The target is 6-carboxy-5,6,7,8-tetrahydropterin synthase.

Target sequence: MFTLGVRDHVMIAHSFRGEIFGPAQRLHGATYVVDVEFKRRALDDDGLVVDIGLAHQALKAALEPLAYRNLDDLPEFAGRNTTTEFLARHIHGRMAAAIDAGDLGASASGIDAIRIVLHESHVAWAAFEGPVGDAARAG

Starting nanobody, numbered sequentially along its chain: QVQLQESGGGLVQAGGSLRLSCAASGNTTDLISLGWYRQAPGKEREFVAAIDLLGNTIYADSVKGRFTISRDNAKNTVYLQMNSLKPEDTAVYYCASTRGDYWGQGTQVTVSS

Predicted complex (target, then binder):
Amino acid sequence: MFTLGVRDHVMIAHSFRGEIFGPAQRLHGATYVVDVEFKRRALDDDGLVVDIGLAHQALKAALEPLAYRNLDDLPEFAGRNTTTEFLARHIHGRMAAAIDAGDLGASASGIDAIRIVLHESHVAWAAFEGPVGDAARAG
Amino acid sequence: QVQLQESGGGLVQAGGSLRLSCAASGNTTDLISLGWYRQAPGKEREFVAAIDLLGNTIYADSVKGRFTISRDNAKNTVYLQMNSLKPEDTAVYYCASTRGDYWGQGTQVTVSS
Repeated sequence: MFTLGVRDHVMIAHSFRGEIFGPAQRLHGATYVVDVEFKRRALDDDGLVVDIGLAHQALKAALEPLAYRNLDDLPEFAGRNTTTEFLARHIHGRMAAAIDAGDLGASASGIDAIRIVLHESHVAWAAFEGPVGDAARAG
Repeated sequence: QVQLQESGGGLVQAGGSLRLSCAASGNTTDLISLGWYRQAPGKEREFVAAIDLLGNTIYADSVKGRFTISRDNAKNTVYLQMNSLKPEDTAVYYCASTRGDYWGQGTQVTVSS
């Protein structure tokens, strides 16, 4: 598939419940480099996977509800550990919703999948990949 | 490699103010966001504040309204302005990255009553 990627970052604070998390059970800051990969089997009529400017805007909008917050205070995450894996899936959902809302332009309905990568550091990352738009409704 | 060096610690009376500095050098990709942690004797290290390259911030509730984190990108330096200091603010203060595992050596802050 053709792929177009955009990158941003998000700084949050959070804590985890469970002895396995050790020091991460206490409030700590985390900053992720966030990659979004839009995947498409066929280019649109303009030869694009997606408009890069709209892709950057959609990613910024998807991160805005998380940025600069203690995620422990967000009701939507109550009772949940906001692990790197969990956040990757959450951001995927927001990007999929942006496609459905037309925020990435009309031809973006032809995007088949999105992969979200959250880099905890230059040596560690977690990812979530799943279908979007028509591919998500078909499955 | 990233190196972080704190300065500005010392002895101050309750109600007083102190400004800490953290000079950063090295690989700038891991310096997107910097923060302050503190550890009082016999206690676990706790988060104080963090700041990113754009100047946006997060504060722990215990210091909100009293402490201000700021950044001078030209000097690669992060500051912690501590006002209305209390004896419970006594701790070693560490500058740290919020991405990766980079820590300074710490600077002692002692608040006397």

Structures and outcomes here are computed rather than measured, with each swap judged by how a prediction model rates the interface.

The first variant changes binder aspartate 30 to glycine, in CDR1, and scores far below the starting design, which serves as the reference. Asp30 only grazes target His122, yet with glycine the model finds no reliable docking arrangement. So light a contact does not explain the loss, though added loop flexibility may contribute.

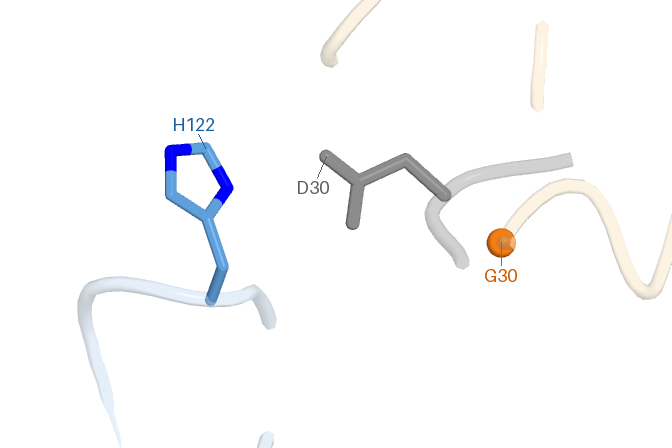
Aspartate 30 to glycine beside target His122, with the old side chain in gray, the new one in orange and target residues in blue. Only one of the repeated predictions is pictured each time, with dashes for its possible hydrogen bonds; the text follows the consensus of the predictions, so the two can differ.

Swapping alanine 50 to serine, in CDR2, is disfavored by the calculation. Both side chains rest against target Met11, so the contact survives. The likely cost is a polar hydroxyl placed against a nonpolar methionine, with no new hydrogen bond to the target in return.

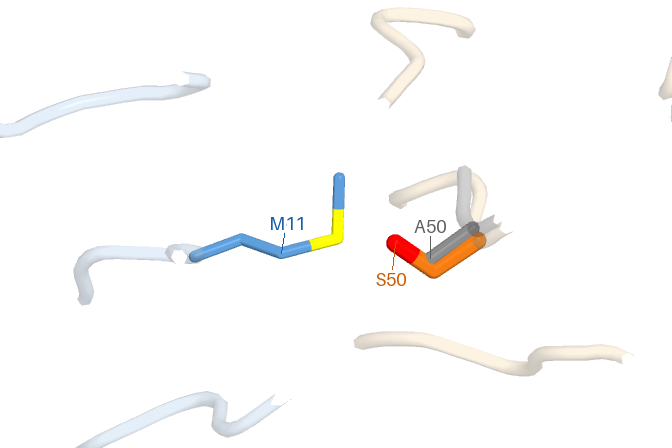
Alanine 50 to serine, with target Met11.

In CDR3, glycine 100 to proline scores far below the reference. Gly100 brushes target Glu120 and Ser121, whereas the proline variant cannot be placed with confidence. Proline restricts the backbone and removes its amide hydrogen, and either change could hinder a close approach to this target strand.

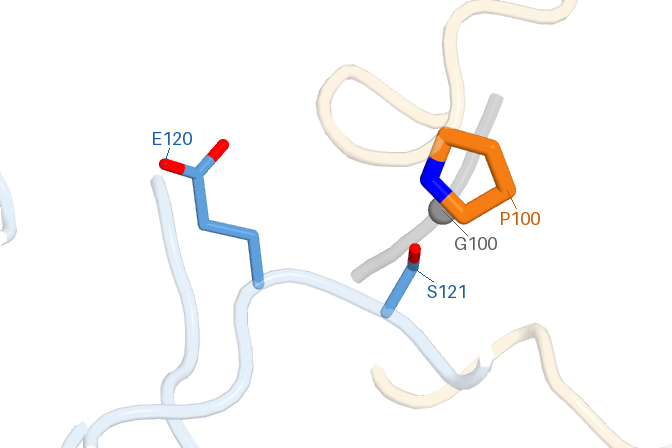
Glycine 100 to proline, with target Glu120 and Ser121.

Changing isoleucine 51 to phenylalanine, in CDR2, is strongly disfavored. Ile51 makes only marginal contact with target Met11, so the uncertain docking that follows has no clear cause at the interface. The larger ring may disturb the nanobody's own packing between Ala50 and Asp52, both of which lie against Met11.

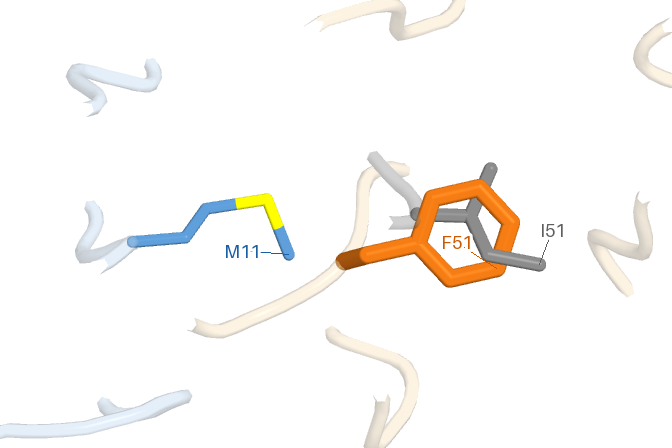
Isoleucine 51 to phenylalanine, overlaid on the reference pose near target Met11.

The swap of threonine 98 to alanine, in CDR3, scores far below the reference. Thr98 fits against target Gly29 and Ala30 and holds target Thr31 through a backbone-to-backbone hydrogen bond and a further hydrogen bond. With alanine, no dependable complex emerges. Alanine could still pair through its backbone, which suggests that threonine's branched, hydroxyl-bearing side chain matters in itself.

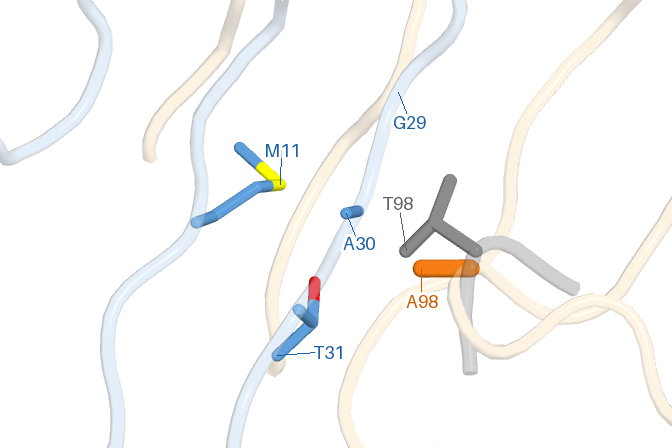
Threonine 98 to alanine, with target Met11, Gly29, Ala30 and Thr31.

Aspartate 52 to phenylalanine, in CDR2, is heavily disfavored by the calculation. Asp52 lies against target Met11 and Tyr68 and forms a hydrogen bond with the tyrosine, while the variant has no settled placement. An aromatic ring might seem a good match for these neighbors, but it gives up the hydrogen bond and probably needs more room than the site offers.

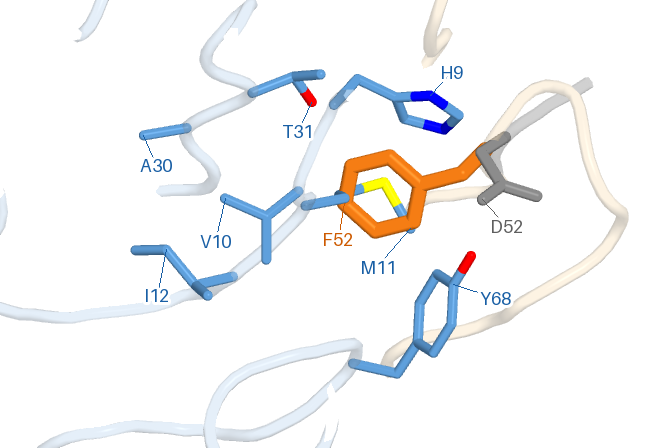
Aspartate 52 to phenylalanine, overlaid on the reference pose among target residues including His9, Met11 and Tyr68.

With isoleucine 58 changed to glycine, also in CDR2, the design scores far below the reference. Ile58 spans a largely nonpolar patch formed by target Met11, Ile12, Ala13 and Tyr68. Glycine has no side chain to cover that surface, a plausible reason why the predicted docking becomes unreliable.

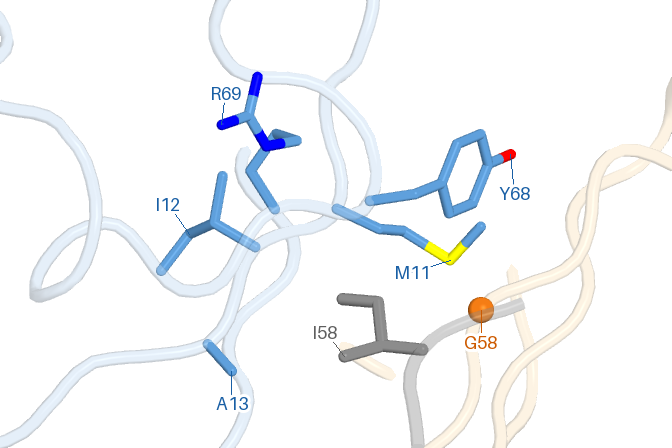
Isoleucine 58 to glycine, with target Met11, Ile12, Ala13, Tyr68 and Arg69.

Leucine 53 to valine, in CDR2, scores above the reference. Leu53 has no consistent contact with the target, and Val53 only skims target His9. Elsewhere, binder Asp30 now settles against target His122, so the benefit may be indirect, with the shorter side chain letting the loops seat differently. Val53 is carried forward in the new reference.

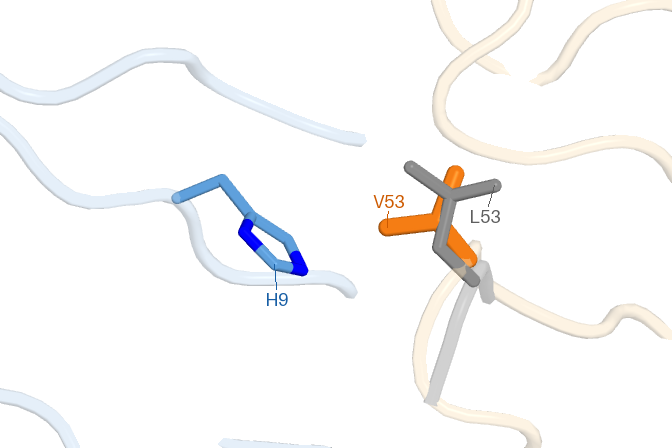
Leucine 53 to valine, with target His9.

On that background, arginine 99 to phenylalanine, in CDR3, is favored by the calculation. Arg99 lies across target Thr31, Val33 and Ser121. Phe99 keeps these partners and also reaches target His119, Glu120 and His122, although binder Ser33 loses its packing against target Met11. A flat, rigid ring appears to cover this surface better than a flexible, charged chain. Phe99 joins Val53 in the reference.

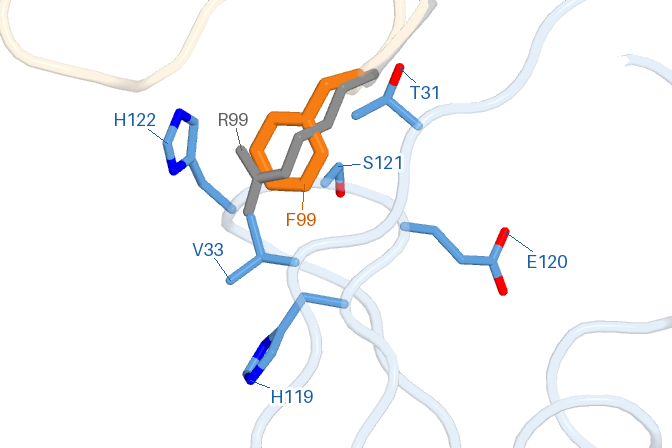
Arginine 99 to phenylalanine, with target Thr31, Val33 and His119 through His122.

Changing asparagine 56 to glycine, in CDR2, gives a variant that scores above the reference. Asn56 leans on target Tyr68 and forms a hydrogen bond with it, whereas Gly56 makes only glancing contact with Tyr68 and target Met11. The contacts do not explain the gain. Glycine may ease a turn in the loop or relieve crowding beside the tyrosine, and it is kept along with Val53 and Phe99.

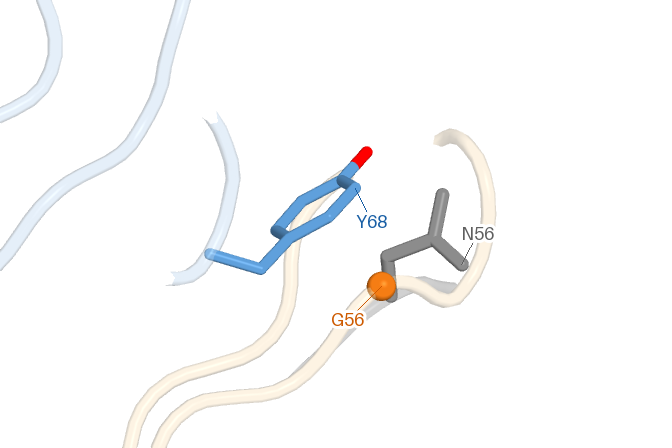
Asparagine 56 to glycine, with target Tyr68.

Isoleucine 58 to alanine scores far below this updated reference. Where isoleucine covers target Met11, Ile12, Ala13 and Tyr68, alanine offers just a methyl group, and the model cannot position the binder reliably. Together with the glycine result, this suggests that the patch needs substantial nonpolar bulk.

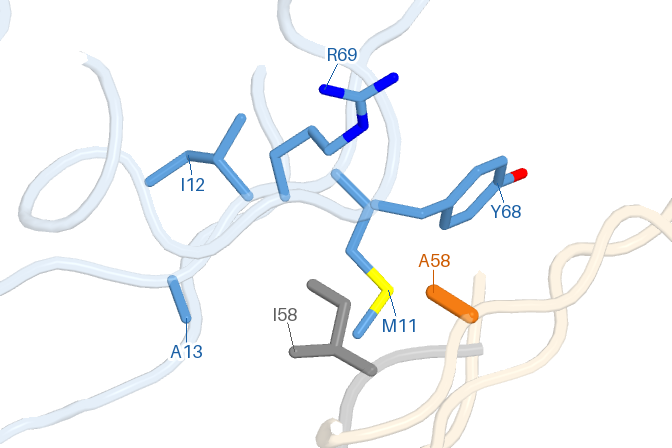
Isoleucine 58 to alanine, with target Met11, Ile12, Ala13, Tyr68 and Arg69.

At the same position, isoleucine 58 to glutamate is strongly disfavored, and again no trustworthy complex is predicted. Glutamate has the length that glycine and alanine lack, but it would bring a charge onto the surface that isoleucine covers. Size alone is apparently not enough, probably because stripping water from a carboxylate is costly.

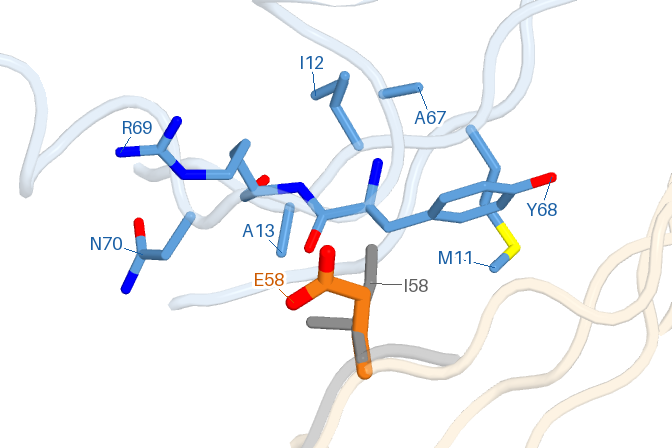
Isoleucine 58 to glutamate, overlaid on the reference pose with target Met11 through Ala13 and Ala67 through Asn70.

The variant carrying threonine 98 to glutamine scores below the reference. Gln98 touches target Thr31, but the hydrogen bonds to that residue and the packing against target Gly29 and Ala30 are gone. The effect spreads: binder Phe99 loses its packing against target Thr31 and Val33, and binder Asp30 loses a hydrogen bond to target His122. Since both a smaller and a longer side chain fare worse, threonine seems to provide a specific fit that also helps position its neighbor.

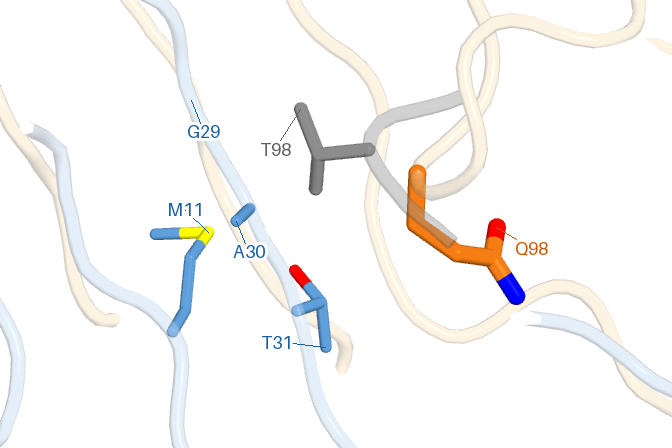
Threonine 98 to glutamine, with target Met11, Gly29, Ala30 and Thr31.

Phenylalanine 99 to tyrosine scores about level with the reference. The ring still covers target Thr31, Val33, His119, Glu120 and Ser121, and the residue gains a hydrogen bond to the Ser121 backbone while giving up packing against target His122. These changes may offset each other, with the shared aromatic ring doing most of the work. The reference keeps Phe99.

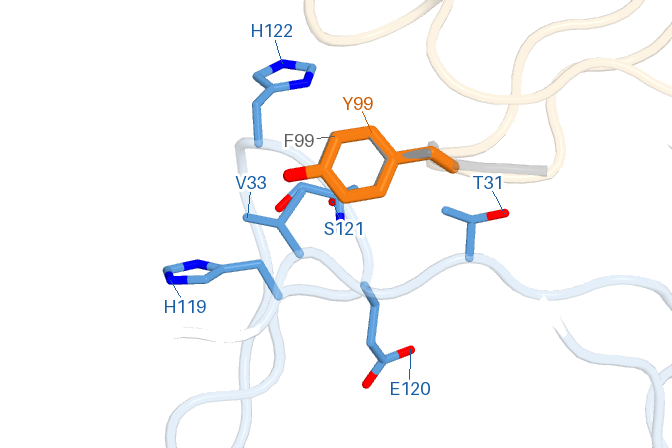
Phenylalanine 99 to tyrosine, with target Thr31, Val33 and His119 through His122.

Swapping aspartate 52 to tyrosine is sharply disfavored by the calculation. In the current reference, Asp52 forms hydrogen bonds with target His9 and Tyr68 and sits against Met11 and Tyr68. With tyrosine, the docking is uncertain. A hydroxyl does not rescue the aromatic ring, which supports the inference that this site suits a small, polar side chain.

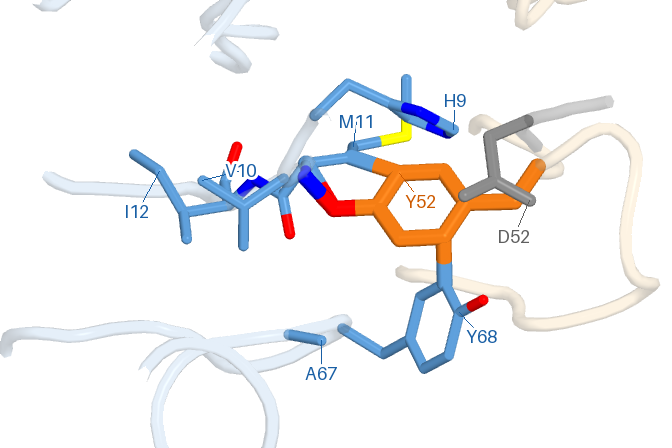
Aspartate 52 to tyrosine, with target His9 through Ile12, Ala67 and Tyr68.

Leucine 54 to aspartate, in CDR2, is neither favored nor disfavored to any clear degree. Leu54 rests against target His9, and Asp54 forms a hydrogen bond with it instead. Binder Asp52 meanwhile loses its own bond to His9, so the histidine seems merely to change partners. Leu54 stays in the reference.

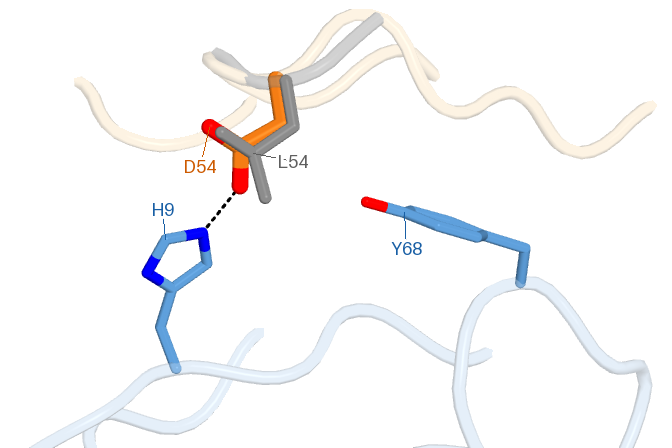
Leucine 54 to aspartate, with target His9 and Tyr68.

With glycine 56 changed to aspartate, the variant scores far below the reference. Gly56 scarcely meets target Met11 and Tyr68, and with aspartate the model no longer arrives at a convincing complex. As with asparagine, a side chain may crowd or strain the loop, and a negative charge near binder Asp52 could add a further penalty.

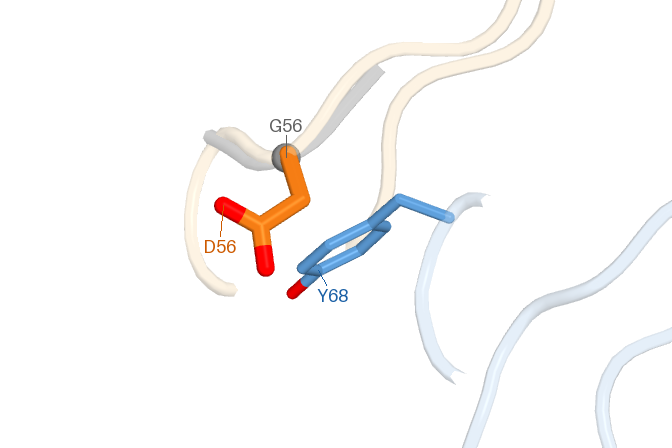
Glycine 56 to aspartate, overlaid on the reference pose near target Tyr68.

The best design combines leucine 53 to valine, arginine 99 to phenylalanine and asparagine 56 to glycine. It scores far above the starting nanobody, and its interface is predicted with confidence.

Final sequence: QVQLQESGGGLVQAGGSLRLSCAASGNTTDLISLGWYRQAPGKEREFVAAIDVLGGTIYADSVKGRFTISRDNAKNTVYLQMNSLKPEDTAVYYCASTFGDYWGQGTQVTVSS

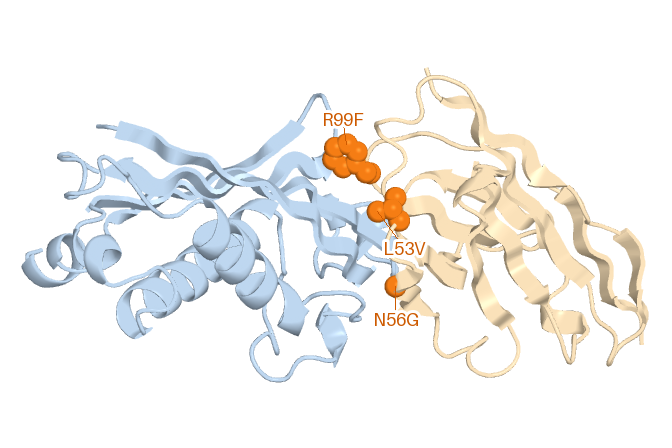
The whole final complex, with the target in pale blue, the binder in pale orange and the side chains that differ from the start as orange spheres.

Against this target, the predictions favor a binder whose CDR2 and CDR3 fit closely over the exposed strands. In CDR3, they favor threonine at 98 for packing and hydrogen bonding along target Gly29 to Thr31, and phenylalanine or tyrosine at 99 to cover target Thr31, Val33 and His119 to Ser121. Glycine suits position 100, where its backbone pairs with that of target Glu120 in the final model. In CDR2, they favor nonpolar alanine at 50 against target Met11, compact aspartate at 52 to bond with target His9 and Tyr68, and hydrophobic isoleucine at 58 over target Met11 to Ala13 and Tyr68.

Positions with little direct contact matter too, with isoleucine preferred at 51, valine at 53 and glycine at 56. Aspartate is preferred at 30, beside target His122, while position 54 accepts either leucine or aspartate. Binder Ile32 and Ser33 also meet the target, and framework residues Tyr37, Glu44, Arg45 and Phe47 engage target Arg26 to Gly29, but no swap tests them.

The predictions disfavor aromatic bulk at binder positions 51 and 52, a hydroxyl at 50, a small or negatively charged residue at 58, alanine or glutamine at 98, glycine at 30, aspartate at 56 and proline at 100.